# Tuning a nanobody against a bacterial zinc-binding protein

The target, a bacterial zinc-binding protein or possibly one domain of it: MSVQCACSAAPKLVFSCSGAADVGEIADQAVRLVSREGRGKMFCLAGIGGRVSGIMRSTEAASGIVAVDGCPLNCARKSLEEAGFTEFKHVQLAALGLNKGQSAVTQESIRLVADSVNAMLDAV

The starting nanobody: EVQLVESGGGLVQPGGSLRLSCAASGGTSDYYMWGWFRQAPGKEREFVAAIFTKSGRTAYADSVKGRFTISADNSKNTAYLQMNSLKPEDTAVYYCAKYRFTDKTDWGQGTLVTVSS

Predicted structure:
């Protein structure tokens, strides 16, 4: 019997951009929702940017990675790529019709992004 | 290569109904969601509705919630948008989309819906 923890396989990680605009808020809130629901674990993008050793090691061990970007700069994607992570799925909010400066932060928009992230997590 | 073809657009009076279809050909099973978008003259393309292919969960823009219903028939590789209680504000070119598990989204050519008395 595997009794060390409920997640004996390495977790699936989700990284959100940290942009201040409406789409960044939607991305952040969606990833937090995914994490609270237990489908993946929100992880610290700033730790990737800073090469924080614990964050890097956990990310190297992850069973799958999804990056979520609100703004077109793709900060989450680029941060992971610069740190040497090339195998991940990507959700870009503009592709879902959520454009910077034009996207109300609502439960519906957050749910749409969270459902997209969950679909990606099932494919990693 | 995936090709998406929308149909069912036309001229309709306020309060009327239309049903749009989006048939996909080519490509296979690496999609997770259908979407419907619309673009009115002089405006940016806006989200209308989505349906997730596995779960069947749906999402709608506030402006259409309760009036529009998205559905899909995965065996026919087709999505539908039932539009009821149409308003002049719904006049737009309607586009369907299929979302891949990669970064790419496939788009149709669009079908015009005009709501005018």
């Amino acid at each position: 019997m595997s009794v060390q923890c409920a997640c004996s396989a390495a977790p699936k990680l989700v990284f959100s951009c940290s942009g201040a605009a409406d789409v960044g808020e939607i991305a952040d809130q969606a990833v937090r929702l995914v994490s609270r629901e237990g489908r993946g674990k929100m992880f610290c993008l700033a730790g990737i940017g800073g090469r924080v050793s614990g964050i890097m090691r956990s990310t190297e061990a992850a069973s799958g990675i999804v990056a979520v970007d609100g703004c077109p700069l793709n900060c989450a994607r680029k941060s992971l790529e610069e740190a040497g992570f090339t195998e991940f799925k990507h959700v870009q909010l503009a592709a879902l019709g959520l454009n910077k400066g034009q996207s109300a932060v609502t439960q519906e928009s957050i749910r749409l992004v969270a459902d997209s992230v969950n679909a990606m997590l099932d494919a990693v | 290569e995936v090709q998406l073809v929308e149909s069912g657009g036309g001229l309709v009076q306020p309060g009327g109904s239309l049903r749009l279809s989006c048939a996909a050909s080519g490509g296979t099973s690496d999609y997770y969601m259908w979407g419907w978008f619309r673009q009115a003259p002089g405006k940016e393309r806006e989200f209308v509705a989505a349906i997730f292919t596995k779960s069947g969960r749906t999402a709608y823009a506030d402006s259409v919630k309760g009036r529009f219903t998205i559905s899909a028939d995965n065996s026919k590789n087709t999505a539908y948008l039932q539009m009821n209680s149409l308003k002049p504000e719904d006049t737009a070119v309607y586009y369907c989309a299929k979302y891949r598990f990669t970064d790419k989204t496939d788009w149709g050519q669009g079908t015009l819906v005009t709501v005018s008395s």

The site was a largely nonpolar, helical patch formed by target A95, L96, L112, S116, A119, M120 and A123, with the charged E108, R111 and D115 alongside. The nanobody met it with all three CDR loops and part of its framework. Numbering is sequential along each chain and follows no antibody scheme.

Every structure and binding outcome here was computed, and none was measured. Each step mutated the best design so far, and only improvements were carried forward.

## Step 1: Y32L

The binder's Y32, in CDR1, lay against target S116, A119 and M120. Y32L was predicted to weaken binding greatly, and no reliable pose emerged. The starting interface may have depended on the broad aromatic ring.

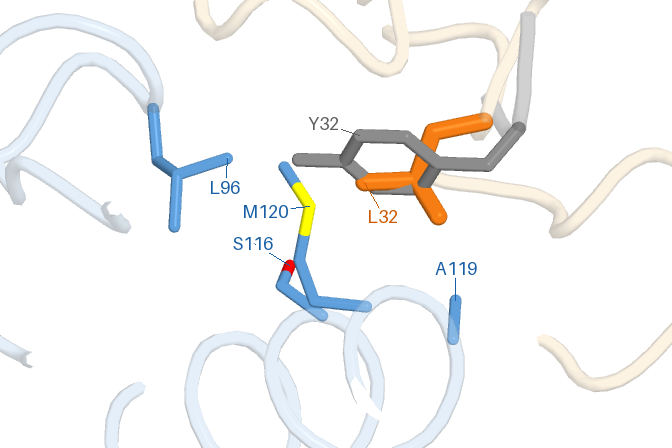
Y32L near target S116, A119 and M120, with the old side chain in gray, the new one in orange and target residues in blue. Here and below, any dashes link polar atoms that lie close in one sampled model; the text follows the consensus of the predictions, so the two can differ.

## Step 2: Y32L/Y99L

Y32L returned alongside a mutation of CDR3's Y99, which rested on target A95 and L96 and hydrogen-bonded to the A95 backbone. As a result of Y32L/Y99L, predicted affinity fell sharply. The pose was again uncertain, so Y99L did not rescue Y32L.

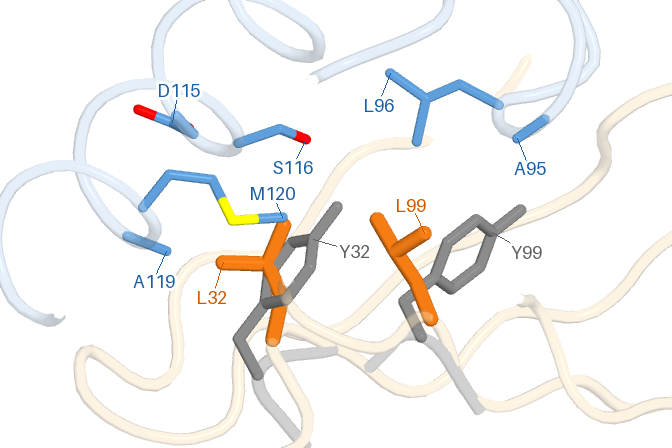
Y32L/Y99L laid onto the earlier pose, near target A95, L96, S116 and M120.

## Step 3: F52R/R100W/D103E

In the binder, F52 covered target L112, D115 and S116, R100 grazed target M120, and D103 formed a salt bridge with target R77. F52R/R100W/D103E is worth a look, because it severely impaired modelled binding. No convincing complex formed. Arginine may suit the surface around target L112 poorly, though any of the mutations could be responsible.

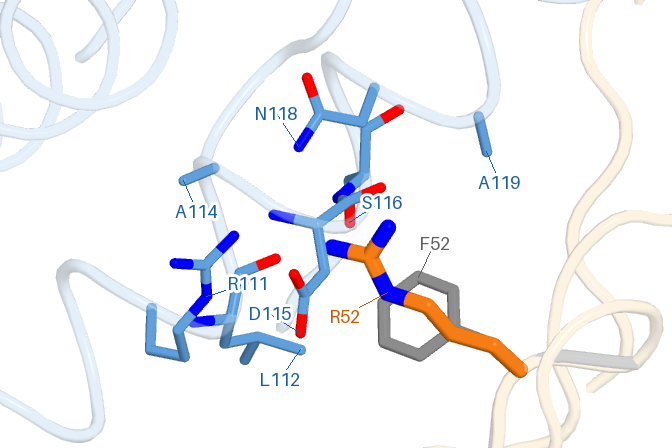
F52R laid onto the earlier pose, near target R111, L112, D115 and S116.

## Step 4: M33S/F52N

The binder's M33 and F52 both leaned on target L112. Following M33S/F52N, predicted binding was much reduced, and the nanobody had no clear placement. Small polar side chains probably covered that leucine less well.

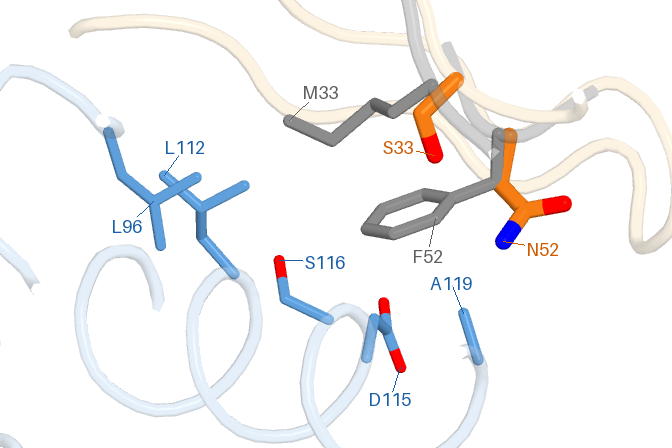
M33S/F52N laid onto the earlier pose, near target L96, L112 and D115.

## Step 5: A59G

A59, in CDR2, only brushed target L112. A59G weakened computed binding greatly and left the pose unresolved. So light a contact does not explain the loss, although glycine's flexibility may have mattered in this sequence.

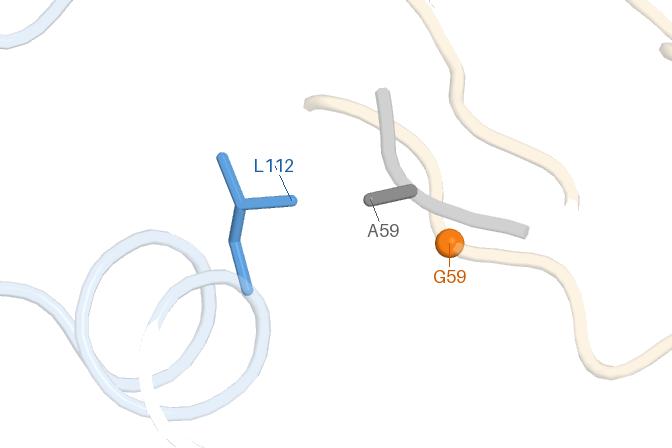
A59G beside target L112.

## Step 6: Y99L/D103N

These CDR3 mutations replaced the tyrosine that hydrogen-bonded to target A95 and the aspartate that paired with target R77. As a result of Y99L/D103N, predicted affinity rose substantially, giving a new best design so far.

L99 still sat against target A95 and L96. N103 traded the salt bridge for hydrogen bonds to the backbone of target H90 and Q92, plus contact with V91. Binder M33, R57 and A59 also gained packing against target L96, D115 and L112, respectively. Asparagine both donates and accepts hydrogen bonds, which plausibly suits an exposed strand, but the gain belongs to the pair.

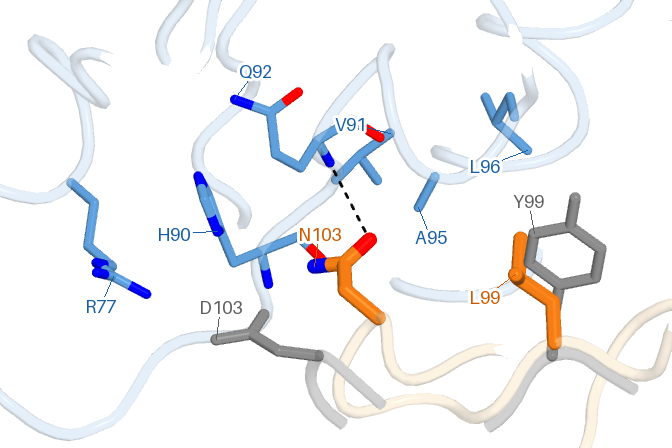
Y99L/D103N among target R77, H90, V91, Q92, A95 and L96.

## Step 7: M33L/A59G/F101Y

Binder M33 now touched target L96, A59 met target L112, and F101 lay on target M120 and A123. M33L/A59G/F101Y deserves a look, because it improved predicted binding, and all three mutations were kept.

L33 skimmed target L96 and S116, G59 had no consistent partner, and Y101 rested on target A123. Binder N103 lost its hydrogen bond to the target's H90 backbone. These sparser contacts do not explain the gain. A59G, so costly alone, was evidently tolerated in this setting.

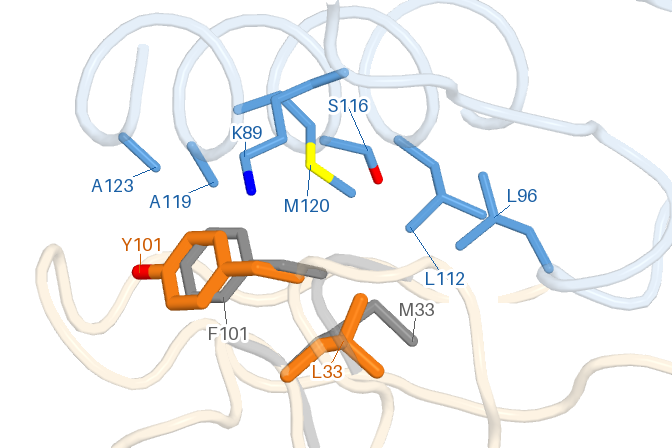
M33L and F101Y near target L96, S116, M120 and A123.

## Step 8: L33P

The binder's L33 made only glancing contact with target L96 and S116. Following L33P, modelled binding was sharply reduced, with no dependable pose. Proline restricts the backbone and lacks an amide hydrogen, so it may have distorted CDR1.

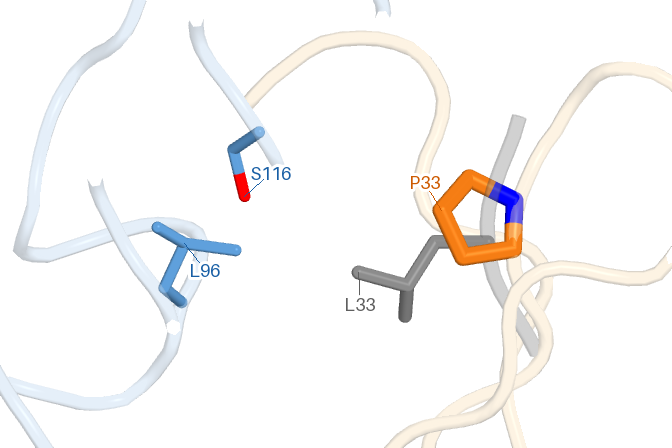
L33P laid onto the earlier pose, beside target L96 and S116.

## Step 9: Y32L

Binder Y32 still lay across target S116, A119 and M120. This time Y32L had essentially no effect on predicted binding, and tyrosine stayed.

L32 reached the same residues only lightly. Meanwhile, binder Y101 gained contact with target M120, and N103 touched target A95 and regained its bond to the H90 backbone. These CDR3 contacts may have offset a loss that the starting design could not absorb.

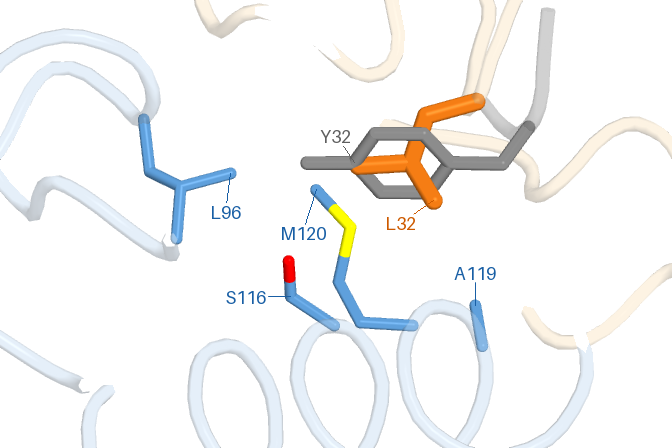
Y32L near target L96, S116, A119 and M120.

## Step 10: Y32E/A50M/L99Y

In the binder, Y32 covered target S116, A119 and M120, A50 grazed target L112, and L99 met target L96. As a result of Y32E/A50M/L99Y, computed affinity dropped steeply, and no clear pose remained. A charge on a mostly nonpolar patch, or crowding from the larger residues at 50 and 99, could be the cause.

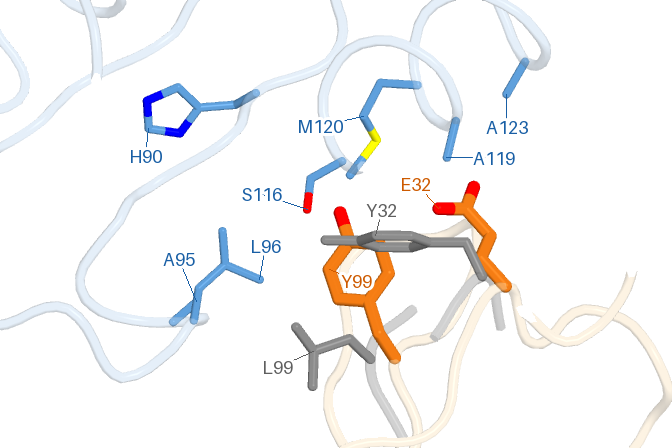
Y32E and L99Y laid onto the earlier pose, near target A95, L96, A119 and M120.

## Step 11: L33N/R57Q/Y101W

Binder L33 brushed target L96 and S116, R57 formed a salt bridge with target D115 close to the like-charged R111, and Y101 touched target A123. L33N/R57Q/Y101W is worth a look, because it badly impaired predicted binding. The complex was poorly defined. Losing the salt bridge may have contributed, but that change was never isolated.

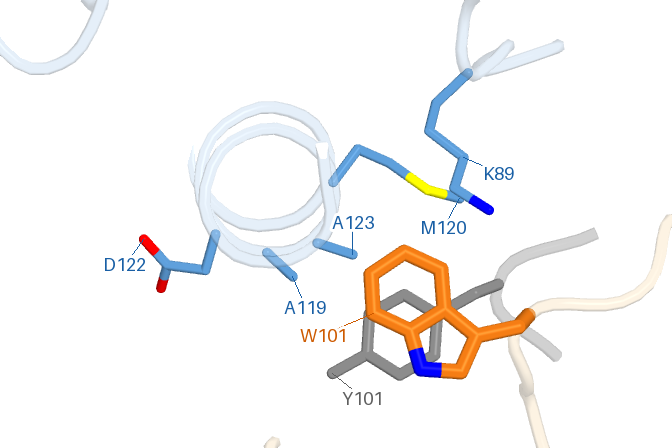
Y101W laid onto the earlier pose, near target K89, M120 and A123.

## Step 12: L99Y/T105A

In CDR3, L99 pressed on target L96, while T105 just reached target A95. Following L99Y/T105A, expected binding was greatly reduced, with no trustworthy pose. Tyrosine may no longer have fitted the remodelled loop, although T105A could also be responsible.

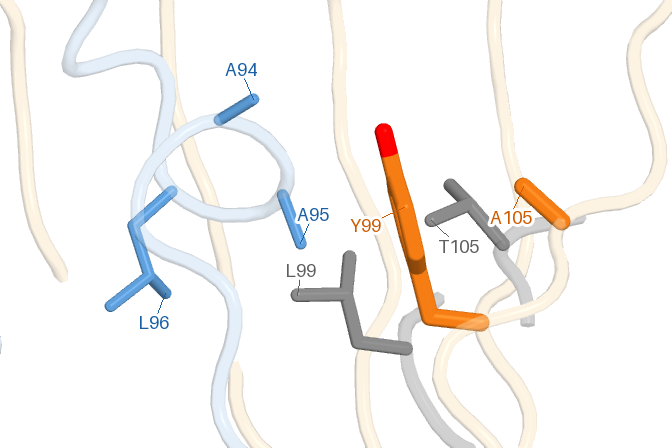
L99Y/T105A near target A94, A95 and L96.

## Step 13: T58L

T58, in CDR2, had no lasting contact with the target. T58L improved predicted binding and became part of the best design so far.

L58 had no regular target partner either, but binder N103 settled against target H90 and recovered the hydrogen bond to its backbone. The benefit was presumably indirect, since the contacts at 58 do not explain it.

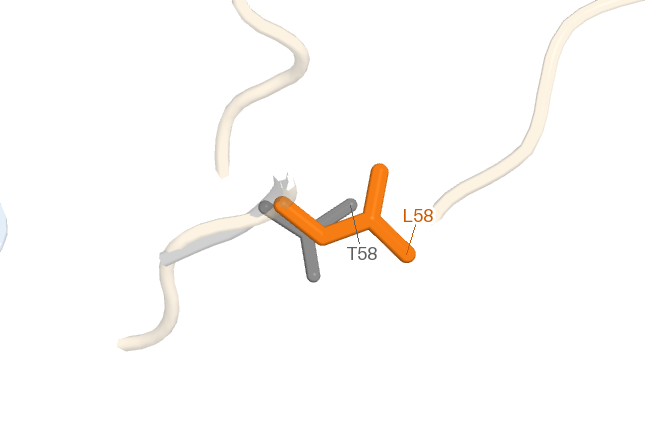
T58L, with no target residue close enough to be drawn.

## Step 14: Y32K/L33V/R100Y

Binder Y32 sat on target S116, A119 and M120, while L33 skimmed target L96 and L112 and R100 grazed target M120. As a result of Y32K/L33V/R100Y, modelled affinity decreased greatly.

The nanobody adopted a different pose, where K32 and V33 lacked stable contacts and Y100 lightly touched target R51. Together, the mutations probably undermined the original fit.

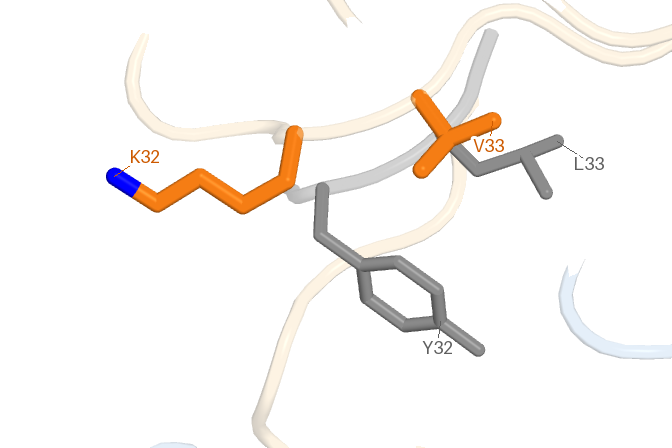
Y32K and L33V, with the old binder laid onto the new pose and no target residue near enough to draw.

## Step 15: Y32W/Y101V

These binder tyrosines shared target A119, with Y32 also reaching target S116 and M120, and Y101 reaching target A123. Y32W/Y101V merits a look, because it strongly impaired computed binding. No credible pose was found. Tryptophan may have been too bulky, or valine too short to reach the helix.

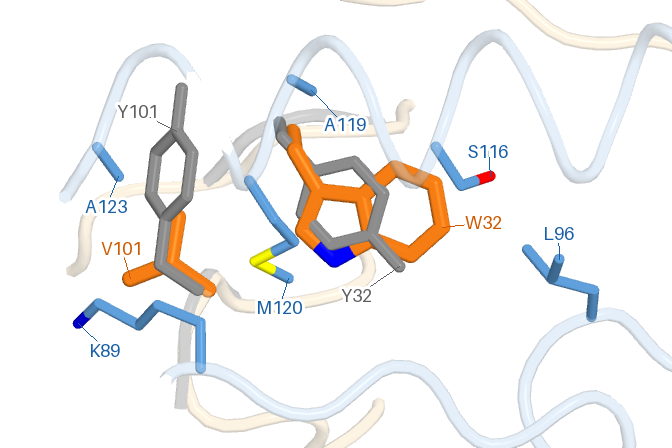
Y32W/Y101V near target S116, A119, M120 and A123.

## Step 16: F52M/N103L

Binder F52 covered target L112, D115 and S116, and N103 hydrogen-bonded to target H90. Following F52M/N103L, predicted binding was heavily reduced, and the placement became uncertain. Leucine's side chain cannot form hydrogen bonds and methionine lacks a flat ring, so either could have hurt.

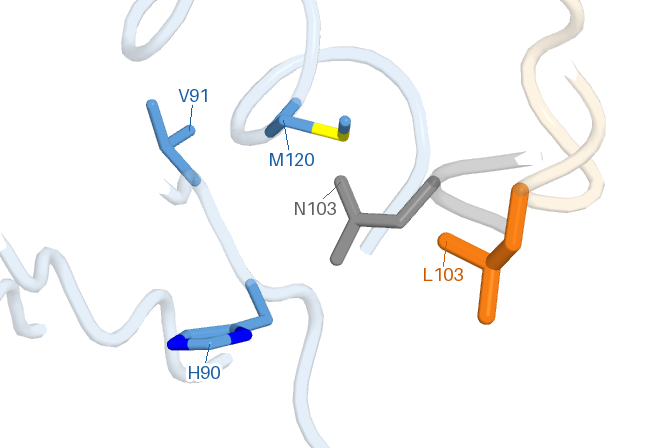
N103L laid onto the earlier pose, near target H90, V91 and M120.

## Step 17: Y32K

Here the only residue changed was the binder tyrosine resting on target S116, A119 and M120. Y32K was predicted to weaken binding greatly.

K32 hydrogen-bonded to target S116 and still lay along A119 and M120, but binder N103 lost its packing against target H90. The new bond probably could not repay the cost of putting a flexible, charged side chain on this patch.

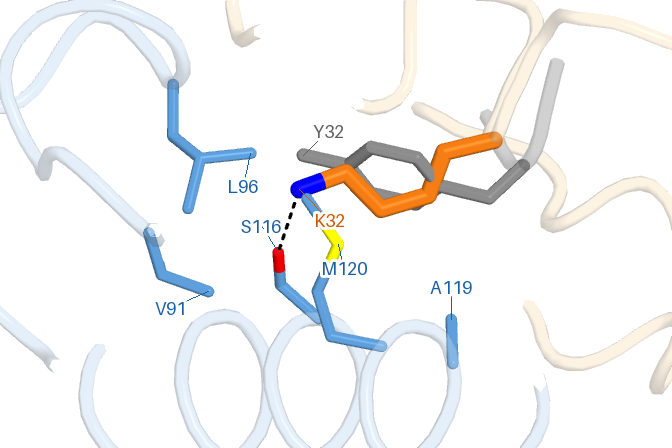
Y32K near target L96, S116, A119 and M120.

## The final design: M33L/T58L/A59G/Y99L/F101Y/D103N

The best design overall came from step 13: EVQLVESGGGLVQPGGSLRLSCAASGGTSDYYLWGWFRQAPGKEREFVAAIFTKSGRLGYADSVKGRFTISADNSKNTAYLQMNSLKPEDTAVYYCAKLRYTNKTDWGQGTLVTVSS

It combined the mutations of steps 6, 7 and 13, and was predicted to bind far better than the start, with a confidently modelled interface.

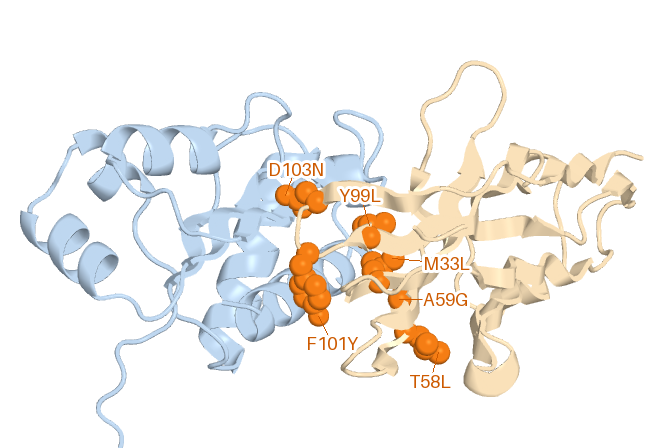
The final complex, with the target in pale blue, the binder in pale orange and side chains that differ from the start as orange spheres.

## What this target wants from a binder

The predictions favor aromatic side chains along the target helix from L112 to A123, supplied by binder Y32, F52 and Y101. Position 32 had the most direct evidence: lysine was costly, and leucine was tolerated only after other positions had changed. Framework residues also carried the interface, with binder F37 and F47 against target L96, G97 and L112, and binder E44 and R45 meeting target N99.

In CDR3, they favor leucine at 99 against target L96, together with an asparagine at 103 that hydrogen-bonds to the target strand at H90. At the rim, the best design kept positive side chains at 57 and 65, paired with target D115 and E108. Leucine at 58 helped without steady contact, while L33, G59 and Y101 were favored only as a group.

The predictions argue against charge at binder position 32 and proline at 33. Less directly, from combined mutations, they argue against giving up the ring at 52, making 103 nonpolar, or restoring tyrosine at 99. Y32L and A59G each fared differently as the surrounding sequence changed, so a mutation is best judged in the design that will carry it.